The starting design is an antibody Fv modelled against a 1-acyl-sn-glycerol-3-phosphate acyltransferase from a Vulcanimicrobiota bacterium.

Target: MTAIYRFGRGVCRLMLLPWRVRALGIERVPLHGPLIVAANHISYLDPPALGIYLPRMLHYMAKRELFAVPGLGAAIAAVGAYPVDRGGNPMAAIRRSVEVLREGKAIAIFPEGTRNFDGRAPIQSGVSLLASLARAPVVPACIVGSDRARRLARVTVVYGEPLLDACANGLAREDIEPFAQRVMAAIRALRAEAA

Starting design: VH: QVQLQQSGAELARPGASVKLSCKASGYTLTDVYIQWLKQRPGQGLEWIGAIYLETGHTKFTQKFKDKATLTADKSSTTAYMQLSSLASEDSAVYYCAREDPIDDDDEYWGQGTTLTVSS VL: QAVVTQESALTTSPGETVTLTCRSSTGAIGNGNYANWVQEKPDHLFTGLIGGTKNRFPGVPARFSGSLIGDKAALIITGAQTEDEAIYFCALPYGFTVVFGGGTKLTVL

Backbone model:
Amino acid sequence: MTAIYRFGRGVCRLMLLPWRVRALGIERVPLHGPLIVAANHISYLDPPALGIYLPRMLHYMAKRELFAVPGLGAAIAAVGAYPVDRGGNPMAAIRRSVEVLREGKAIAIFPEGTRNFDGRAPIQSGVSLLASLARAPVVPACIVGSDRARRLARVTVVYGEPLLDACANGLAREDIEPFAQRVMAAIRALRAEAA
Amino acid sequence: QVQLQQSGAELARPGASVKLSCKASGYTLTDVYIQWLKQRPGQGLEWIGAIYLETGHTKFTQKFKDKATLTADKSSTTAYMQLSSLASEDSAVYYCAREDPIDDDDEYWGQGTTLTVSS
Amino acid sequence: QAVVTQESALTTSPGETVTLTCRSSTGAIGNGNYANWVQEKPDHLFTGLIGGTKNRFPGVPARFSGSLIGDKAALIITGAQTEDEAIYFCALPYGFTVVFGGGTKLTVL
Repeated sequence: MTAIYRFGRGVCRLMLLPWRVRALGIERVPLHGPLIVAANHISYLDPPALGIYLPRMLHYMAKRELFAVPGLGAAIAAVGAYPVDRGGNPMAAIRRSVEVLREGKAIAIFPEGTRNFDGRAPIQSGVSLLASLARAPVVPACIVGSDRARRLARVTVVYGEPLLDACANGLAREDIEPFAQRVMAAIRALRAEAA
Repeated sequence: QVQLQQSGAELARPGASVKLSCKASGYTLTDVYIQWLKQRPGQGLEWIGAIYLETGHTKFTQKFKDKATLTADKSSTTAYMQLSSLASEDSAVYYCAREDPIDDDDEYWGQGTTLTVSS
Repeated sequence: QAVVTQESALTTSPGETVTLTCRSSTGAIGNGNYANWVQEKPDHLFTGLIGGTKNRFPGVPARFSGSLIGDKAALIITGAQTEDEAIYFCALPYGFTVVFGGGTKLTVL
């Protein structure tokens, strides 16, 4: 329900006030249809920071077992979480995310798979597979300043131009890894706009 | 129920400027777009651009980037479009429409404002 | 520039099913883009019908549906009614902008 989502987003905006979150490049974000927002992930602030000023409802993967916890499952579902099985078969998470995309929704993807505190996390091709299977555009986003969250440094989110490579015909197998690298390069290049 | 009330008909001379308004009333959200459209007699709709009420950022069709300026007053949920350097081809009915990108559950249209540019 | 093409006029009868189509000059309408449908009734009354190719807006009668047929988007009116006589516009996004078709005048006799 969108009223509940707007309420939850308002709560997140209040909680993030000390970091004076700002968003740049909002005008680049497609308003309708399947969308992948791919961002770097350094801090636990990054998922809420990515979504609180995005014009669209942004959906996030969450472990399936969280949805069985009384009260918690309903709360996270209301703010855009969808259940995936993350512990075993990565293709199950991909298929679930493709289903969400095919409903015309926007999802958040962190291509490195984990928070990247030192830049050593391996690039994962999941973003390419999702884009290919869902024929979805990918908006790169760069989150800047969240690594200094304990010092209340300003957090800036920069949205980039959509990558449309997969929209017409998906991606050829040989393009899966290069596209993931192109997404990561686009994310990194956006850091300069946060200055 | 959301209602979009547009300003009244305008008559202008070539070279002048005009400012059209679009006020949203009823259930008033600020995290929505107000988009602007042009319809000349016997022709289809042209999408001019949109403004996000919450931040004031704008998007335009390239044709209208230098013709139209979009602004908004968030506190009154009113959007404005200024058309500059008016010419005869600017004579049209101009519509505003509210788009909610979060819920896709509504799209509300204003009644239109007729602009006539004549010498 | 992209062009969106629609039938100029269609005639149907009450209770019949009618299909309006929408074609993009830049290629097939599919997962990578989408079509919106808007109804114009007399006195410039515009009502949004369909977003995202097939998602009916709340309050829109169930007889209206959207789909893909080949390379085109389609607005299907199942069991047309006399109040459905109107002009129907298709809108397609191209990057950050939106392009409208010329509109289809539906006559219900």

H: and L: mark the heavy and light chains, each numbered sequentially, and unprefixed residues belong to the target. All structures and binding effects are computed estimates, untested by experiment.

The heavy chain meets the target's N-terminal helix, where H:Asp31, H:Glu54 and H:Asp100 form salt bridges with arginines and H:Ile102 packs alongside. H:Tyr33, H:Tyr52 and H:Pro101 gather around Pro55, while both chains touch the stretch from Glu27 to Gly33.

## Round 1

H:Asp31Pro with H:Tyr52Trp is predicted to weaken binding greatly. Aspartate paired with Arg6 and Arg9, and tyrosine lay against Pro55, but the variant cannot be placed reliably. Proline removes a charge and constrains the backbone, while tryptophan needs more room, so either could be responsible.

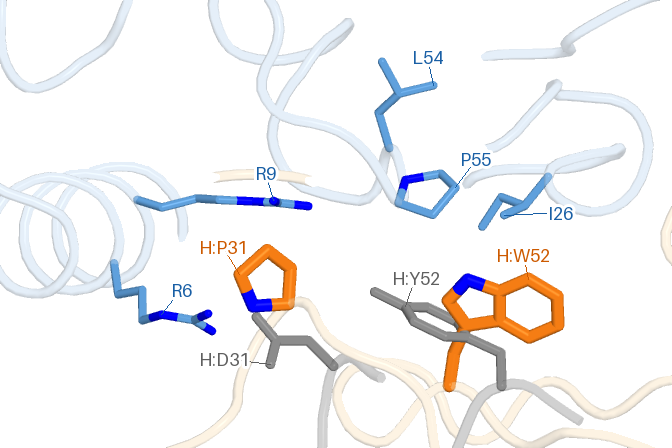
H:Asp31Pro and H:Tyr52Trp near Arg6, Arg9 and Pro55, with old side chains gray, new ones orange and target residues blue. Here and below, any dashes link polar atoms that lie close in one sampled model; the text counts only contacts that most of the models share.

## Round 2

H:Ile102Gln scores far below the starting design. Isoleucine, in CDR-H3, packed against Thr2, Tyr5, Arg6 and Arg56, whereas glutamine yields no dependable pose. This spot probably needs a nonpolar side chain, since burying an amide is costly without hydrogen-bond partners.

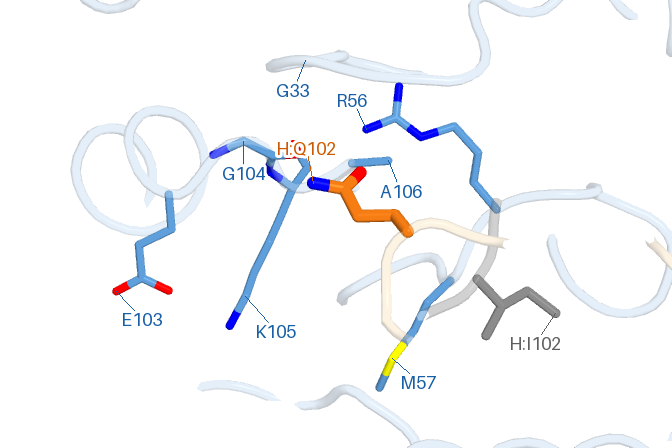
H:Ile102Gln laid onto the earlier pose, near Arg56, Met57 and Gly104.

## Round 3

With L:Tyr94Leu, the modelled interface improves, giving a new working design. Neither side chain holds a steady target contact. Next door, L:Pro93 begins packing on His32, while H:Pro101 leaves Leu31. The benefit may be indirect, through how CDR-L3 settles.

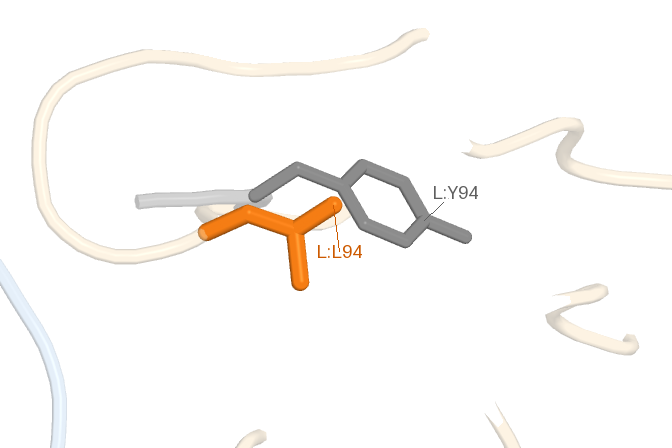
L:Tyr94Leu, with the old binder laid onto the new pose and no target residue close enough to draw.

## Round 4

H:Tyr33Trp and L:Gly95Met together are predicted to strengthen binding, and both are kept. Tryptophan covers Leu31 and Pro55 as tyrosine did. Methionine preserves glycine's backbone hydrogen bond with Leu31 and adds packing against Pro30, Pro137 and Leu164. Elsewhere, H:Asp31 trades Arg6 for Arg13. Filling that nonpolar patch is a plausible source of the gain, though neither substitution is tested alone.

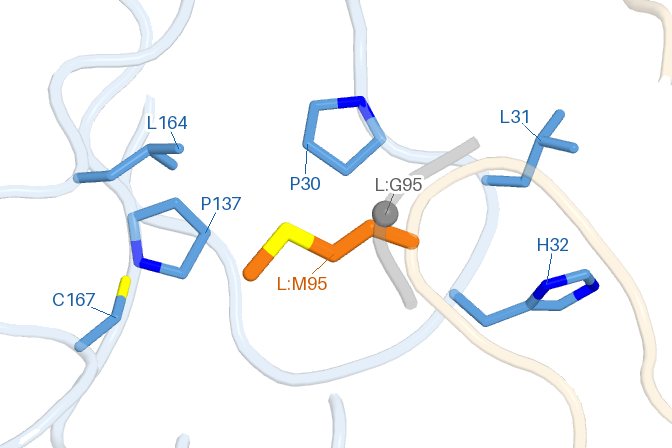
L:Gly95Met beside Pro30, Leu31, Pro137 and Leu164.

## Round 5

The CDR-H2 pair H:Thr55Gln and H:Lys59Arg scores above the working design and replaces it. Threonine only grazed Ile26 and Tyr53, but the longer glutamine hydrogen-bonds to the Tyr53 backbone. Arginine retains lysine's packing on Glu27 and Leu31, moving its backbone hydrogen bond from Glu27 to Val29. H:Asp31 also returns from Arg13 to Arg6. The contributions cannot be separated.

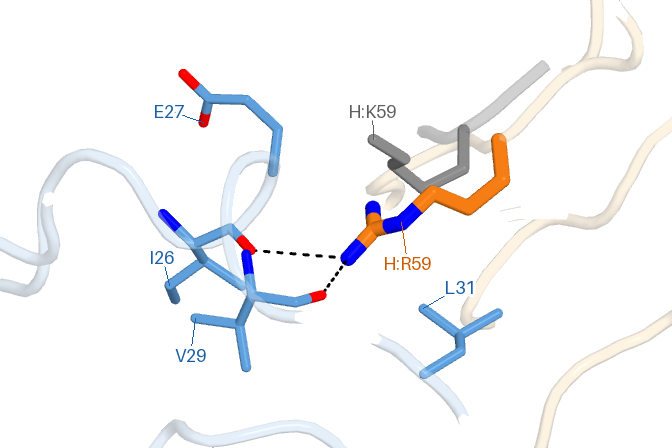
H:Lys59Arg near Glu27, Val29 and Leu31.

## Round 6

The H:Arg59Ser variant is predicted to bind more tightly and becomes the working design. Serine still touches Leu31 but gives up the Glu27 packing and the Val29 hydrogen bond, and H:Tyr52 loses a hydrogen bond to Arg9. These losses do not explain the gain, but they suggest that a long, positive side chain is unnecessary here.

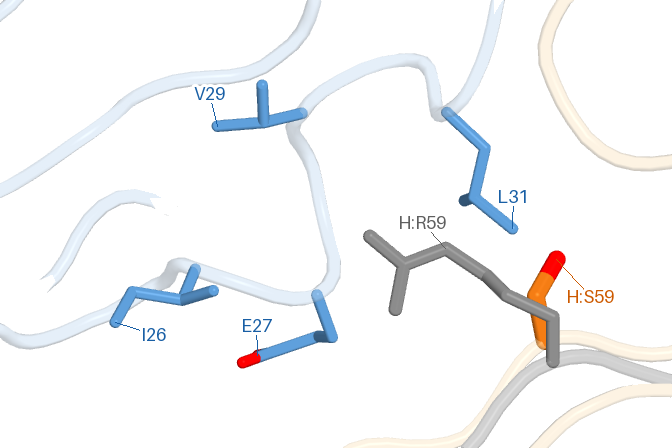
H:Arg59Ser near Glu27, Val29 and Leu31.

## Round 7

Under L:Gly32Ala and L:Phe96Asn, the modelled interface deteriorates sharply. No trustworthy pose emerges. Phenylalanine lay along Arg28, Val29, Pro30 and Leu31, a surface that small, polar asparagine would probably cover poorly. Glycine only skimmed the target near Gly33 and Gly104, but an added methyl group could crowd that approach or distort CDR-L1.

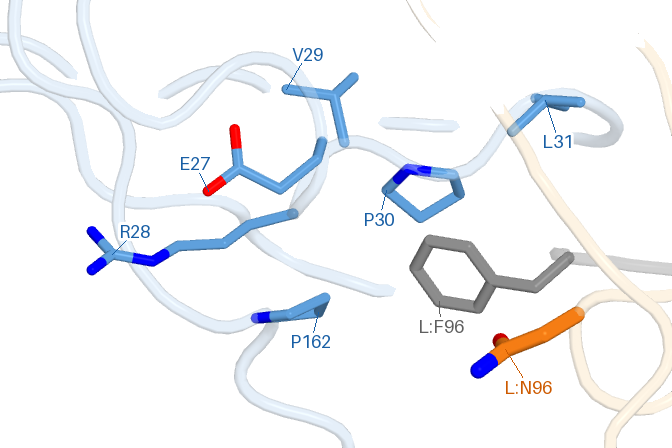
L:Phe96Asn laid onto the earlier pose, beside Arg28, Val29, Pro30 and Leu31.

## Round 8

H:His57Ile with L:Thr97His scores about level with the working design, and neither is kept. Isoleucine maintains histidine's packing on Ile26 and adds Glu27. Both residues at L:97 merely brush His32. These positions look tolerant, unless opposing effects cancel.

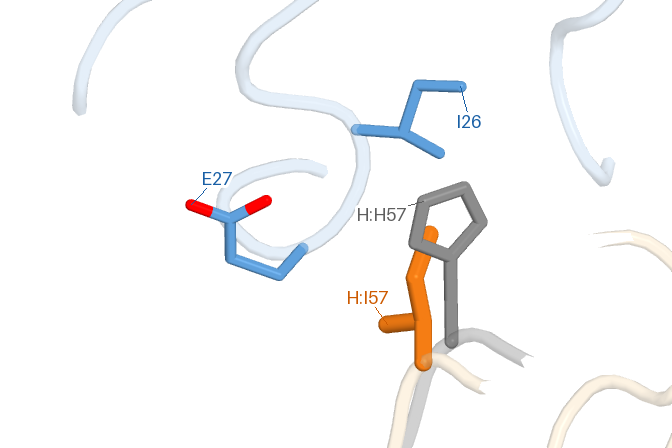
H:His57Ile next to Ile26 and Glu27.

## Round 9

L:Val98Thr is predicted to weaken binding and is dropped. Both side chains have only marginal contact with His32. Farther away, H:Asp31 loses its Arg9 salt bridge while H:Gln55 gains packing on Tyr53. Replacing a methyl with a hydroxyl may disturb the loop's own packing, but the local contacts offer no explanation.

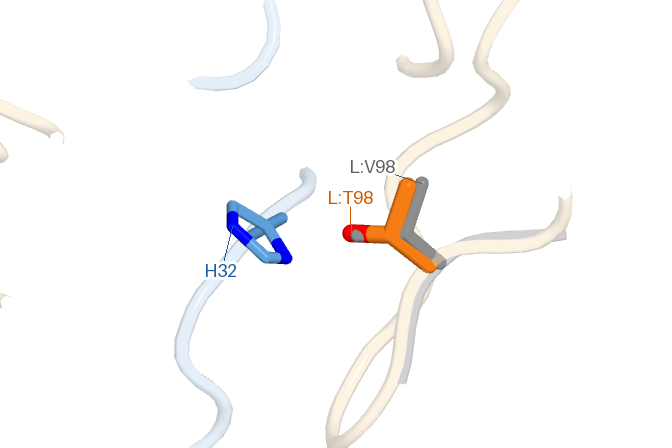
L:Val98Thr near His32.

## Round 10

H:Glu54Gln with H:Ile102Ser scores below the working design, which stays. Neutral glutamine forfeits the Arg13 salt bridge. Serine holds none of isoleucine's contacts with Thr2, Tyr5, Arg6 and Met57, and H:Asp31 shifts from Arg6 and Arg9 to Arg13. The result fits round 2's apparent need for nonpolar bulk at H:102, although the lost charge may contribute too.

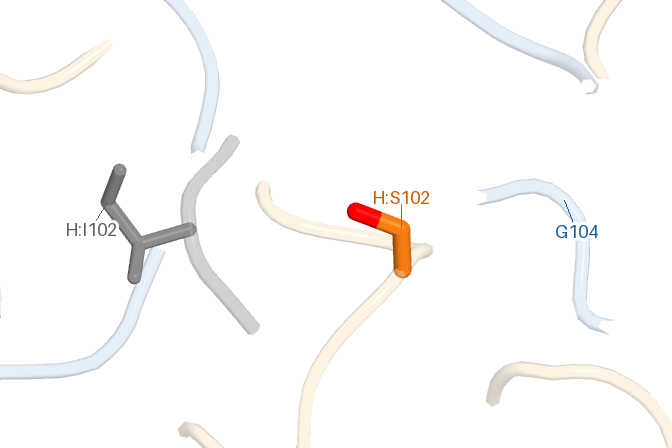
H:Ile102Ser near Gly104, with the old binder laid onto the new pose.

## Round 11

A variant carrying H:Pro101Asp and L:Pro93Asn is predicted to bind more weakly and is set aside. Asparagine keeps proline's contact with His32. At H:101, however, packing on Pro55 gives way to a glancing contact with Met1. H:Ile102 loses Thr2 and Tyr5, and H:Arg98 comes close to the like-charged Arg6. Proline restricts backbone motion, so removing it may loosen either loop.

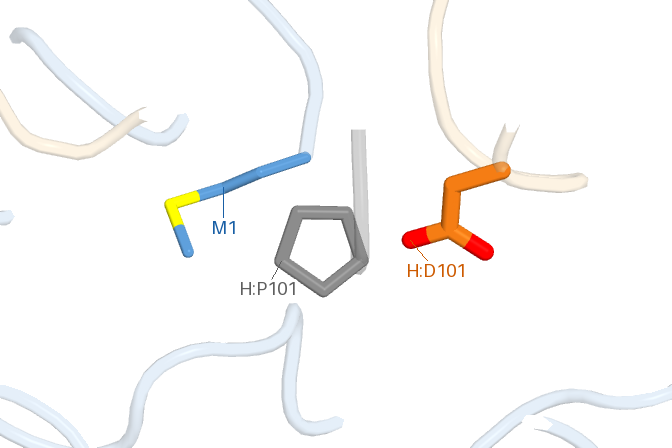
H:Pro101Asp near Met1, with the old binder laid onto the new pose.

## Round 12

H:Asp100Leu with L:Phe96Leu is predicted to weaken binding severely, and is discarded. The variant has no reliable placement. Leucine cannot replace aspartate's salt bridge to Arg6, and it offers the Arg28–Leu31 stretch less surface than phenylalanine. Both substitutions tried at L:96 accompany large losses, but each comes with a second change, so the ring's importance remains an inference.

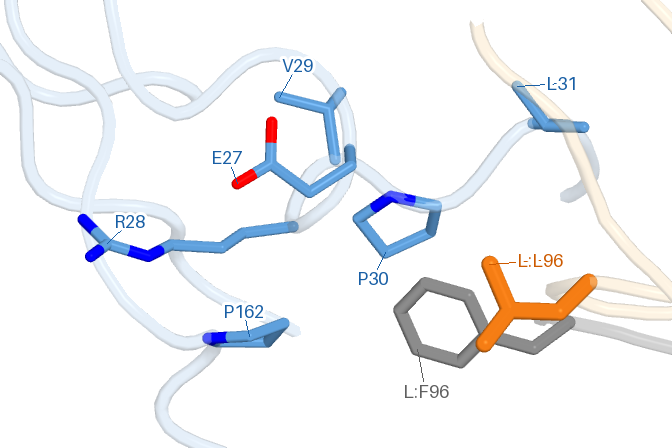
L:Phe96Leu beside Arg28, Val29, Pro30 and Leu31.

## Round 13

H:Asp103Glu leaves predicted binding essentially unchanged, so aspartate stays. Both acids pack against Thr2 and hydrogen-bond to it, suggesting that this spot can accommodate an extra methylene.

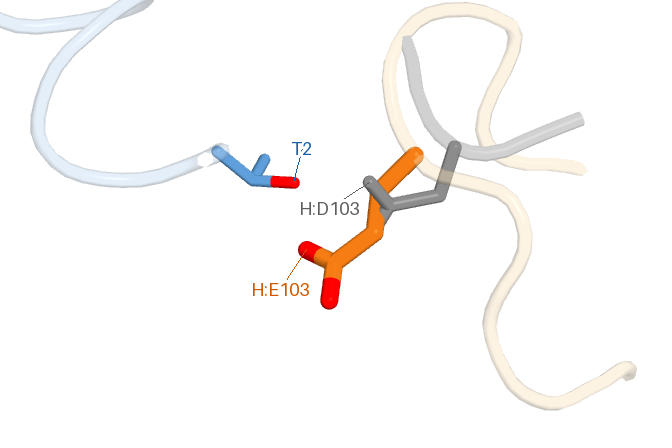
H:Asp103Glu next to Thr2.

## Round 14

With L:Leu94Glu, the modelled interface deteriorates, and leucine is retained. The backbone hydrogen bond now present between this position and His32 survives. Across the interface, some contacts form, but H:Asp31 loses its Arg6 salt bridge, H:Gln55 its Tyr53 hydrogen bond and H:Pro101 its Pro55 packing. Leucine outscores both tyrosine and glutamate, perhaps because a moderately sized nonpolar side chain best supports the loop.

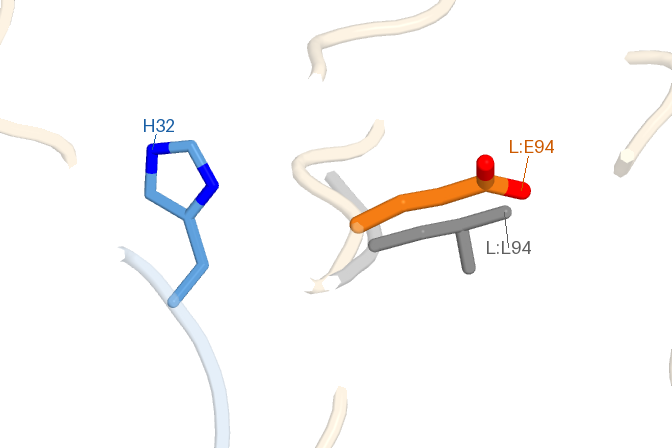
L:Leu94Glu near His32.

## What the target wants

The best design is the one from round 6, carrying H:Tyr33Trp, H:Thr55Gln, H:Lys59Ser, L:Tyr94Leu and L:Gly95Met. It has a confidently modelled interface and is predicted to bind far more tightly than the start.

Final design: VH: QVQLQQSGAELARPGASVKLSCKASGYTLTDVWIQWLKQRPGQGLEWIGAIYLEQGHTSFTQKFKDKATLTADKSSTTAYMQLSSLASEDSAVYYCAREDPIDDDDEYWGQGTTLTVSS VL: QAVVTQESALTTSPGETVTLTCRSSTGAIGNGNYANWVQEKPDHLFTGLIGGTKNRFPGVPARFSGSLIGDKAALIITGAQTEDEAIYFCALPLMFTVVFGGGTKLTVL

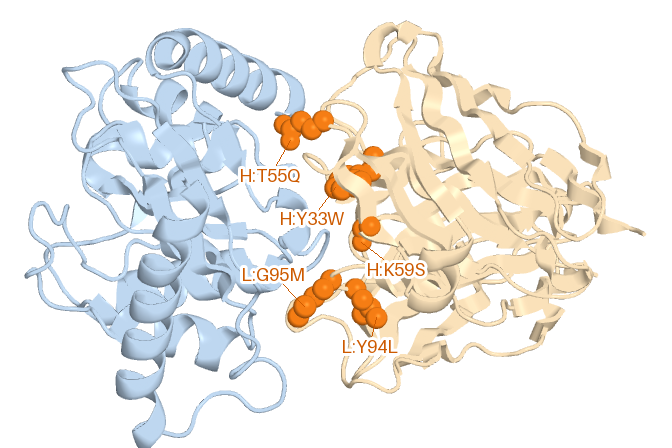
The final complex, with the target pale blue, the binder pale orange and side chains that differ from the start as orange spheres.

Along the N-terminal helix, the predictions favor acids at H:31, H:54 and H:100 facing Arg6, Arg9 and Arg13, with nonpolar isoleucine at H:102 and either acid at H:103. Around Pro55, they favor aromatics at H:33 and H:52, proline at H:101, and glutamine at H:55 reaching the Tyr53 backbone. Near Pro30 and Leu31, they favor methionine at L:95, phenylalanine at L:96 and a small serine at H:59, with leucine at L:94 and valine at L:98 in apparent supporting roles.

The clearest things to avoid, each tested alone, are glutamine at H:102, glutamate at L:94 and threonine at L:98. Removing the arginine-facing acids, the CDR3 prolines or the L:96 ring also looks unfavorable, though that evidence comes from paired substitutions.